The target is tRNA (pseudouridine(54)-N(1))-methyltransferase from a Candidatus Aenigmatarchaeota archaeon, and the sequence may represent one domain of it. The binder is a nanobody of 126 residues.

Target sequence: MRRFVVFSAKGRTRGDFKDLMKAGRLDIIAHSVIASLFLSHGIRKNVELHVILNGPPDPPKHIIFCYDEKIPISKKDVGELLRATLWKYKKGKLVRAFPGVFIEKKSFEEVLEELSSYPIYLLDRKGKNFEEVKIGENPVFVLGDHEGLPKKQYKFAKKICRERVSVGPFDYFTSQCIVVVNNFLDRKNIW

Starting nanobody: QVQLVESGGGSVQAGGSLRLSCAASGNISSVKQYGWFRQAPGKEREGVAALFAKFDVTYYADSVKGRFTVSLDNAKNTVYLQMNSLKPEDTALYYCAAALDFSAKPPGDVEDYDYWGQGTQVTVSA

Modelled complex:
Amino acid sequence: MRRFVVFSAKGRTRGDFKDLMKAGRLDIIAHSVIASLFLSHGIRKNVELHVILNGPPDPPKHIIFCYDEKIPISKKDVGELLRATLWKYKKGKLVRAFPGVFIEKKSFEEVLEELSSYPIYLLDRKGKNFEEVKIGENPVFVLGDHEGLPKKQYKFAKKICRERVSVGPFDYFTSQCIVVVNNFLDRKNIW
Amino acid sequence: QVQLVESGGGSVQAGGSLRLSCAASGNISSVKQYGWFRQAPGKEREGVAALFAKFDVTYYADSVKGRFTVSLDNAKNTVYLQMNSLKPEDTALYYCAAALDFSAKPPGDVEDYDYWGQGTQVTVSA
């Protein structure tokens, strides 16, 4: 199982918006769903995308996207699905909003603590070359949005991670980093 | 171009039930949100309920919450409004509406909807 954890510091936590870009850049989250789960003719069965939205009005929100035979998703509709998922939130519950889509109130730190039995890798341009790192089983990859991880979240992730890793010499988009990681793991047969 | 045709209106005593239907036709694949509105004599048209066209997410005005249920039958391209525990203040002309874009706060305002039905009368007697 591959897991991606994407933190969005300003991503809106209620579905009361019209435009993803004006909702704390939820367009970046939509691109991350596509990059993590989609292939040209299918959806990856062994990938979980964990999104933590920390923007107003009711942070945090933890959304999980994973394979389900009946997942109601196409590349065109990811933004509508995000909005609909936020409207399905119920206080004090892990809600199955749709097949393969889950939402609850949980912080970035709490999500990483729950995943800490798995090897956690923090994406960082100054990290060790990703191709030179021995990736453990059931790896977890931690990323920020276009603004990166805020200092508090970065320090927490750095403390709990097995290794900081670089996917290349530039500051790539979140979705580009996810594509590079997925491609490398595919070539190494890491599930 | 989207066409909407309401039906199912009528007269009922307080505490009764009615089910309104809205048959949608034309370029319905472009519709993002359906809404039900109502207009009582001498009052402005107000949003009652809304539903996403693609996903099963619904919204209700506070005045009807718990009494009204909106749904969509994709096979028939028909939006329903089930109205239970009807009150005299629910008496109005009820409109079905379709929007090509989402409302910021569903059910939204009249200006958020691009296409409208002719309306169907609901009369609730004491």
């Amino acid at each position: 199982m591959r897991r991606f954890v994407v933190f969005s510091a300003k991503g809106r936590t209620r579905g009361d918006f019209k435009d993803l870009m004006k909702a704390g850049r939820l367009d970046i989250i939509a691109h991350s769903v596509i990059a993590s789960l989609f292939l040209s003719h299918g959806i990856r069965k062994n990938v979980e995308l964990h999104v933590i939205l920390n923007g107003p009005p009711d942070p945090p929100k933890h959304i999980i996207f994973c394979y389900d035979e009946k997942i109601p998703i196409s590349k065109k509709d990811v933004g509508e699905l995000l909005r609909a998922t936020l409207w399905k939130y119920k206080k004090g519950k892990l809600v199955r909003a749709f097949p393969g889509v889950f939402i609850e109130k949980k912080s970035f730190e709490e999500v990483l603590e729950e995943l800490s039995s798995y090897p956690i890798y923090l994406l960082d341009r100054k990290g060790k070359n990703f191709e030179e790192v021995k990736i453990g089983e059931n790896p977890v990859f931690v990323l920020g949005d276009h603004e990166g991880l805020p200092k508090k979240q970065y320090k927490f992730a750095k403390k709990i991670c097995r290794e900081r890793v670089s996917v290349g010499p530039f500051d790539y988009f979140t979705s580009q980093c996810i594509v590079v990681v997925n491609n490398f793991l595919d070539r190494k047969n890491i599930w | 171009q989207v066409q909407l045709v309401e039906s199912g209106g009528g007269s009922v005593q307080a505490g009764g039930s009615l089910r309104l239907s809205c048959a949608a036709s034309g370029n319905i694949s472009s519709v993002k949100q359906y809404g039900w509105f109502r207009q009582a004599p001498g009052k402005e048209r107000e949003g009652v309920a809304a539903l996403f066209a693609k996903f099963d997410v619904t919204y209700y005005a506070d005045s009807v919450k718990g009494r009204f249920t909106v749904s969509l039958d994709n096979a028939k391209n028909t939006v329903y409004l089930q109205m239970n525990s009807l009150k005299p203040e629910d008496t109005a002309l009820y409109y079905c509406a379709a929007a090509l874009d989402f409302s910021a706060k569903p059910p939204g305002d009249v200006e958020d909807y691009d296409y409208w039905g002719q309306g169907t009368q609901v009369t609730v007697s004491a």

Numbering is sequential along each chain and follows no antibody scheme. The site on the target includes the helical residues D77, E80, L81, R83, A84, W87 and K88, with F98 on a strand and P72, D16, F17 and K18 in loops. The nanobody meets it mainly through CDR2 and CDR3.

Nothing here is measured in a laboratory: the structures are computed, and each effect is judged from the predicted interface. Each step makes one swap in the working design, the best nanobody so far.

## Step 1: Y59→M

With Y59→M, predicted binding improves. The binder's Y59, in CDR2, rests against target W87 and forms a hydrogen bond to it. Methionine keeps the packing and gives up the bond, which suggests that nonpolar contact with the indole ring is what counts here. M59 enters the working design.

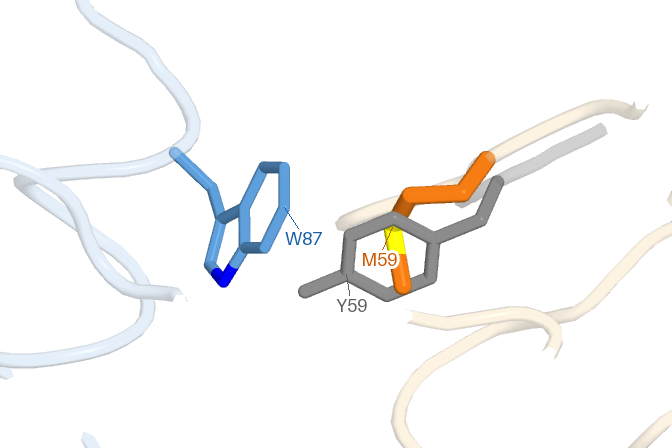
Y59→M beside target W87, with the old side chain in gray, the new one in orange and the target in blue. In every panel, a dashed line is a polar contact in that particular model; the description keeps to bonds found in a majority of the models.

## Step 2: F55→L

Relative to the working design, F55→L is predicted to make the nanobody a poorer binder. In CDR2, F55 sits among target P72, E80, L81, A84 and F98. Leucine reaches the same residues, while binder K54 shifts its packing from target D77 to E80. A smaller, branched side chain probably fills this largely hydrophobic patch less well than a flat ring. F55 stays.

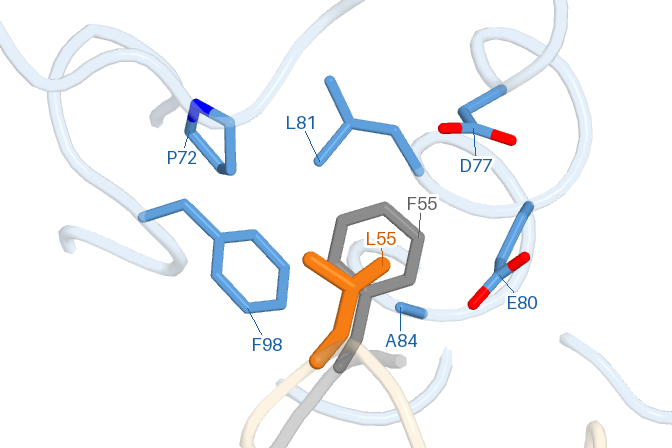
F55→L among target P72, D77, E80, L81, A84 and F98.

## Step 3: F55→Q

For F55→Q, the computed verdict is strongly detrimental. The nanobody can no longer be placed reliably, so glutamine's contacts are unknown. Its polar amide is presumably a poor substitute for a ring lying against target L81, A84 and F98. The swap is dropped.

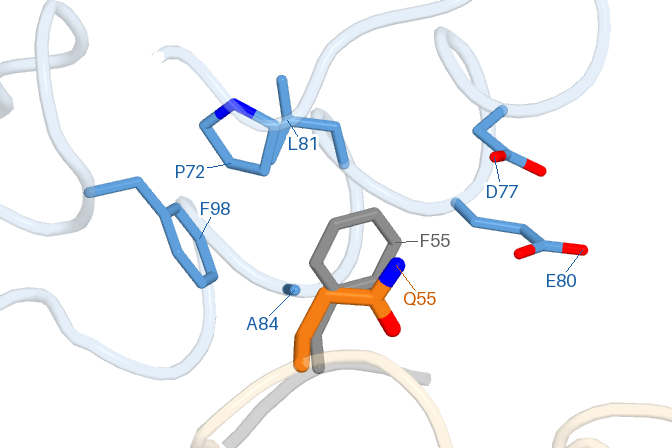
F55→Q with target P72, D77, E80, L81, A84 and F98.

## Step 4: F102→T

When binding is modelled for F102→T, the result is a loss relative to the working design. The binder's F102, in CDR3, lies against target E80 and R83. Threonine trades that packing for a hydrogen bond to R83, and binder A104 gains contact with target F17. Long charged side chains offer nonpolar surface along their stems, and covering it seems worth more than the new bond. F102 is retained.

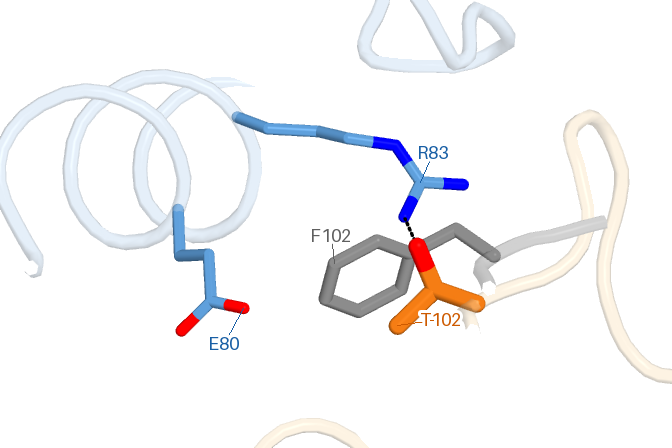
F102→T beside target E80 and R83.

## Step 5: F55→T

The model estimates that F55→T greatly diminishes binding. No dependable arrangement of the complex emerges. Threonine is short and partly polar, and probably cannot span the patch that phenylalanine covers between target P72, A84 and F98. The working design is unchanged.

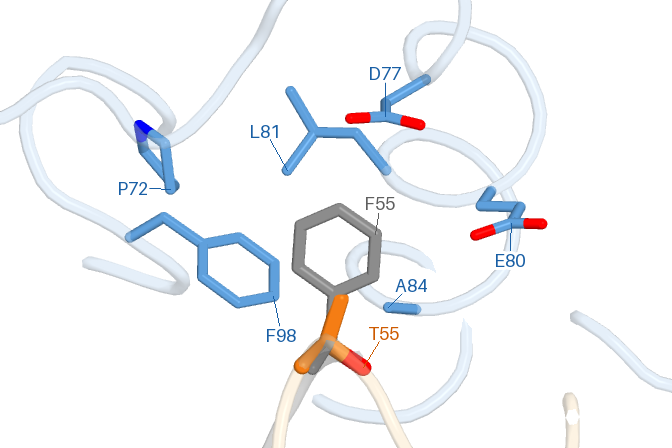
F55→T with target P72, D77, E80, L81, A84 and F98.

## Step 6: V57→Y

V57→Y is expected to leave the nanobody binding far less tightly. The binder's V57, in CDR2, fits against target A84 and W87, whereas the tyrosine variant has no trustworthy placement. One plausible reading is that a space suited to a compact side chain cannot take a large phenol ring. V57 stays.

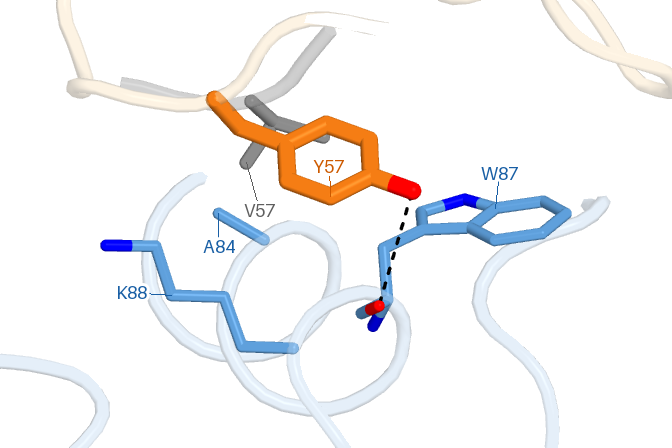
V57→Y near target A84, W87 and K88.

## Step 7: D112→Y

With D112→Y, predicted binding weakens sharply. In the working design, D112 of CDR3 forms a salt bridge with target K18. Tyrosine removes the negative charge and adds bulk, and the resulting complex is too uncertain to show which change matters. The swap is discarded.

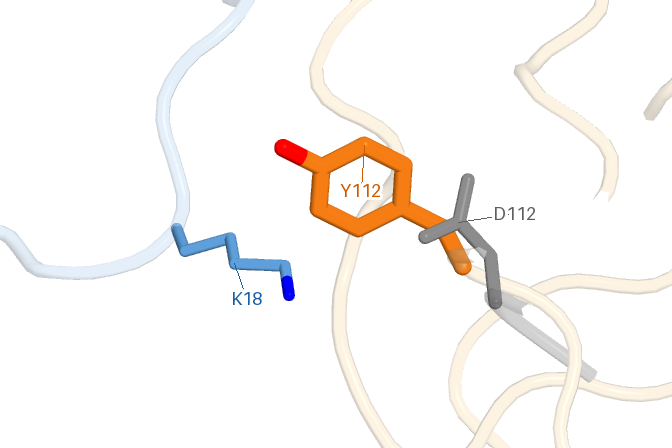
D112→Y beside target K18.

## Step 8: D101→E

Compared with the working design, D101→E gives a roughly equivalent binder in the prediction. D101, in CDR3, only grazes target K18, and glutamate finds no lasting partner. Keeping the same charge at the margin of the interface appears to change little. The design keeps D101.

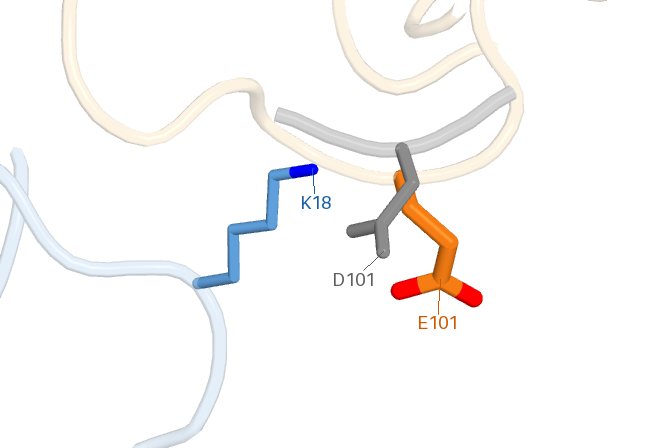
D101→E near target K18.

## Step 9: K105→N

The computed effect of K105→N is inconsequential. K105, in CDR3, makes only glancing contact with target D16, and asparagine makes no consistent contact. Opposite charges near one another need not form a useful pair, and this one seems to contribute little. K105 remains.

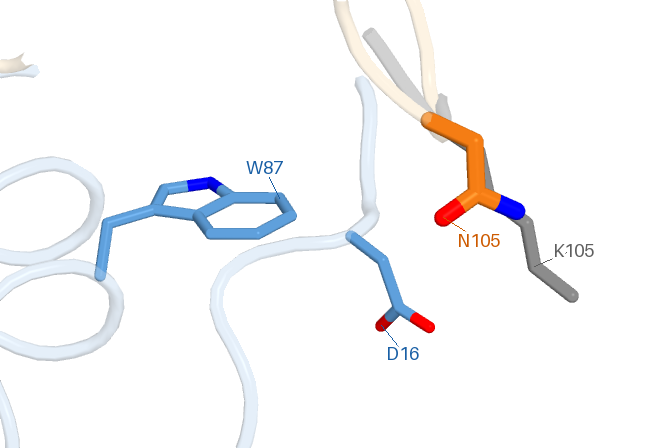
K105→N with target D16 and W87.

## Step 10: F55→K

Modelling the F55→K variant shows a large loss of binding against the working design. Its position on the target is unresolved. If lysine took the ring's place, it would bring a charge among target L81, A84 and F98, and the nearby acidic E80 probably could not repay the cost of burying it. F55 is kept.

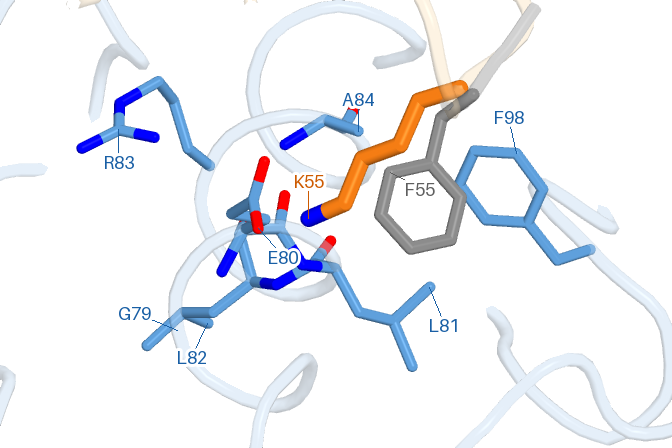
F55→K laid onto the earlier design's pose, with target G79, E80, L81, L82, R83, A84 and F98.

## Step 11: M59→F

By the model's estimate, M59→F boosts binding. Both side chains lie against target W87, but a rigid aromatic ring may match the indole better than a flexible chain does. With phenylalanine ahead of methionine and methionine ahead of tyrosine, this CDR2 position seems to favor a ring without the hydroxyl. F59 is carried forward.

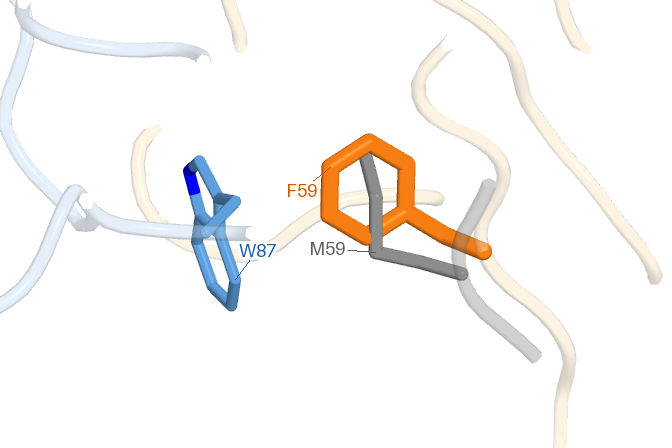
M59→F beside target W87.

## Step 12: A104→I

A104→I is expected to leave the nanobody binding more tightly. A104, in CDR3, merely brushes target W87 and the loop from G15 to K18. Isoleucine settles against D16 and K18, and its greater reach probably explains the gain.

Elsewhere, binder F55 loses a contact with target D77, and binder D112 loses its salt bridge to K18. That bridge is thus dispensable here, so its loss may not fully explain the result of D112→Y. I104 joins the working design.

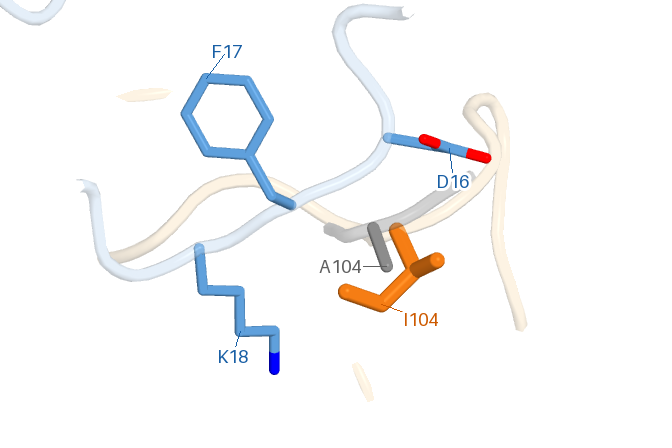
A104→I beside target D16, F17 and K18.

## Step 13: P106→Y

With P106→Y, modelled binding improves. Proline and tyrosine at this CDR3 position both contact target W87, and binder F55 regains its contact with target D77. Tyrosine may offer the indole a broader surface, although removing proline may also let the loop settle differently. Y106 is adopted.

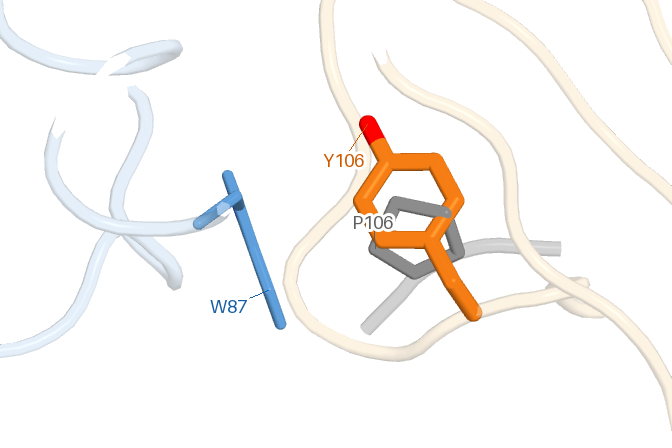
P106→Y beside target W87.

## Step 14: F102→I

Relative to the working design, F102→I yields a poorer predicted binder. Isoleucine still meets target R83 but exchanges E80 for K18. Several other contacts appear: binder V57 reaches target K88, binder D101 forms a salt bridge with target K18, and binder I104 meets target F17. Binder F55, meanwhile, loses target D77.

The additions evidently do not compensate. Both replacements for F102 give up its packing against E80, which points to that contact as valuable. F102 stays.

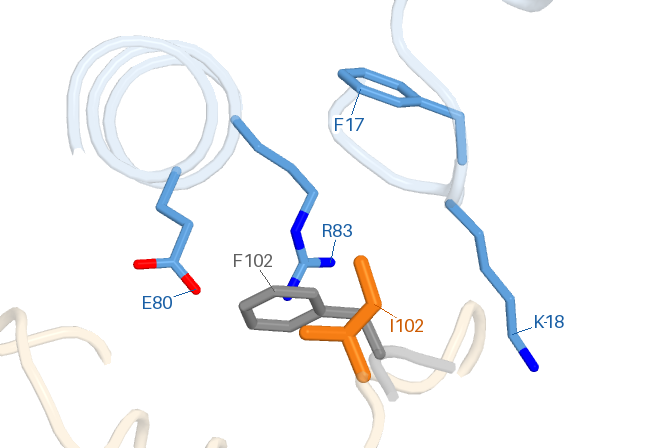
F102→I among target F17, K18, E80 and R83.

## Step 15: I104→S

For I104→S, the computed verdict is detrimental. Where isoleucine rests against target D16 and K18, serine only skims D16 and W87. Like alanine, it is probably too small to engage the target loop. I104 is retained.

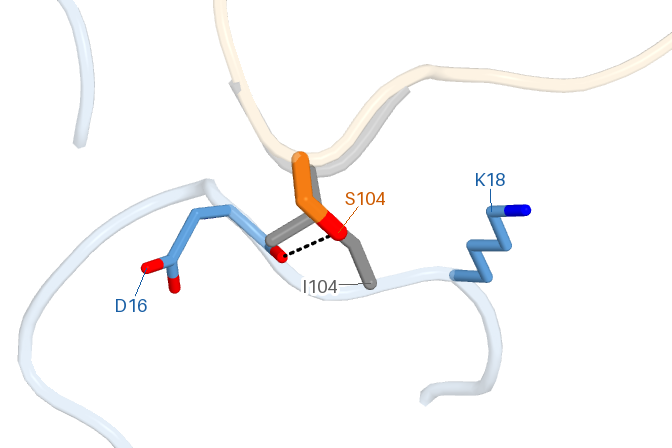
I104→S beside target D16 and K18.

## The resulting design

The best design overall carries Y59→F/A104→I/P106→Y. It is predicted to bind far better than the starting nanobody, and its interface is modelled with confidence.

Final nanobody: QVQLVESGGGSVQAGGSLRLSCAASGNISSVKQYGWFRQAPGKEREGVAALFAKFDVTFYADSVKGRFTVSLDNAKNTVYLQMNSLKPEDTALYYCAAALDFSIKYPGDVEDYDYWGQGTQVTVSA

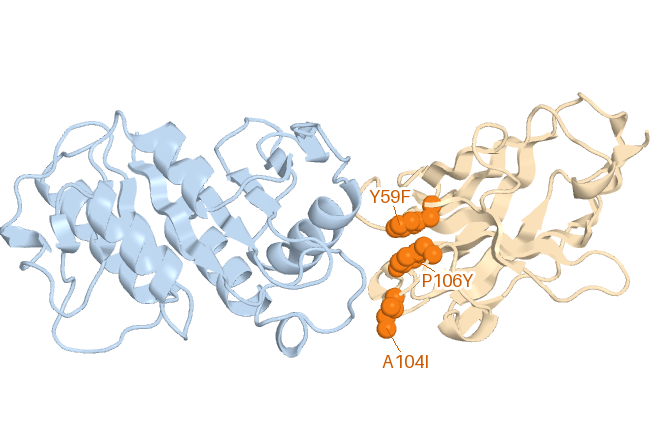
The whole final complex, with the target in pale blue, the binder in pale orange and the side chains of Y59→F/A104→I/P106→Y as orange spheres.

## What the target asks of a binder

The predictions favor nonpolar and aromatic side chains fitted along the target's helical surface. Binder position 55 prefers phenylalanine for the patch around target L81, A84 and F98: leucine is weaker, and the polar or charged replacements tried are much weaker. Position 102 also prefers phenylalanine, laid across target E80 and R83.

Target W87 is best served by the binder's F59 and Y106, together with a compact V57. At binder position 104, isoleucine supplies the bulk to reach target D16 and K18. Binder F52 also lies against W87, binder K32 and K54 form salt bridges with target E80 and D77 respectively, and binder D56 has a backbone hydrogen bond to target K88, but no swap tests these positions.

The predictions argue against shrinking positions 55, 102 or 104, placing tyrosine at 57 or 112, and trading ring packing for a hydrogen bond. The mild swaps at the marginal positions 101 and 105 offer no computed advantage.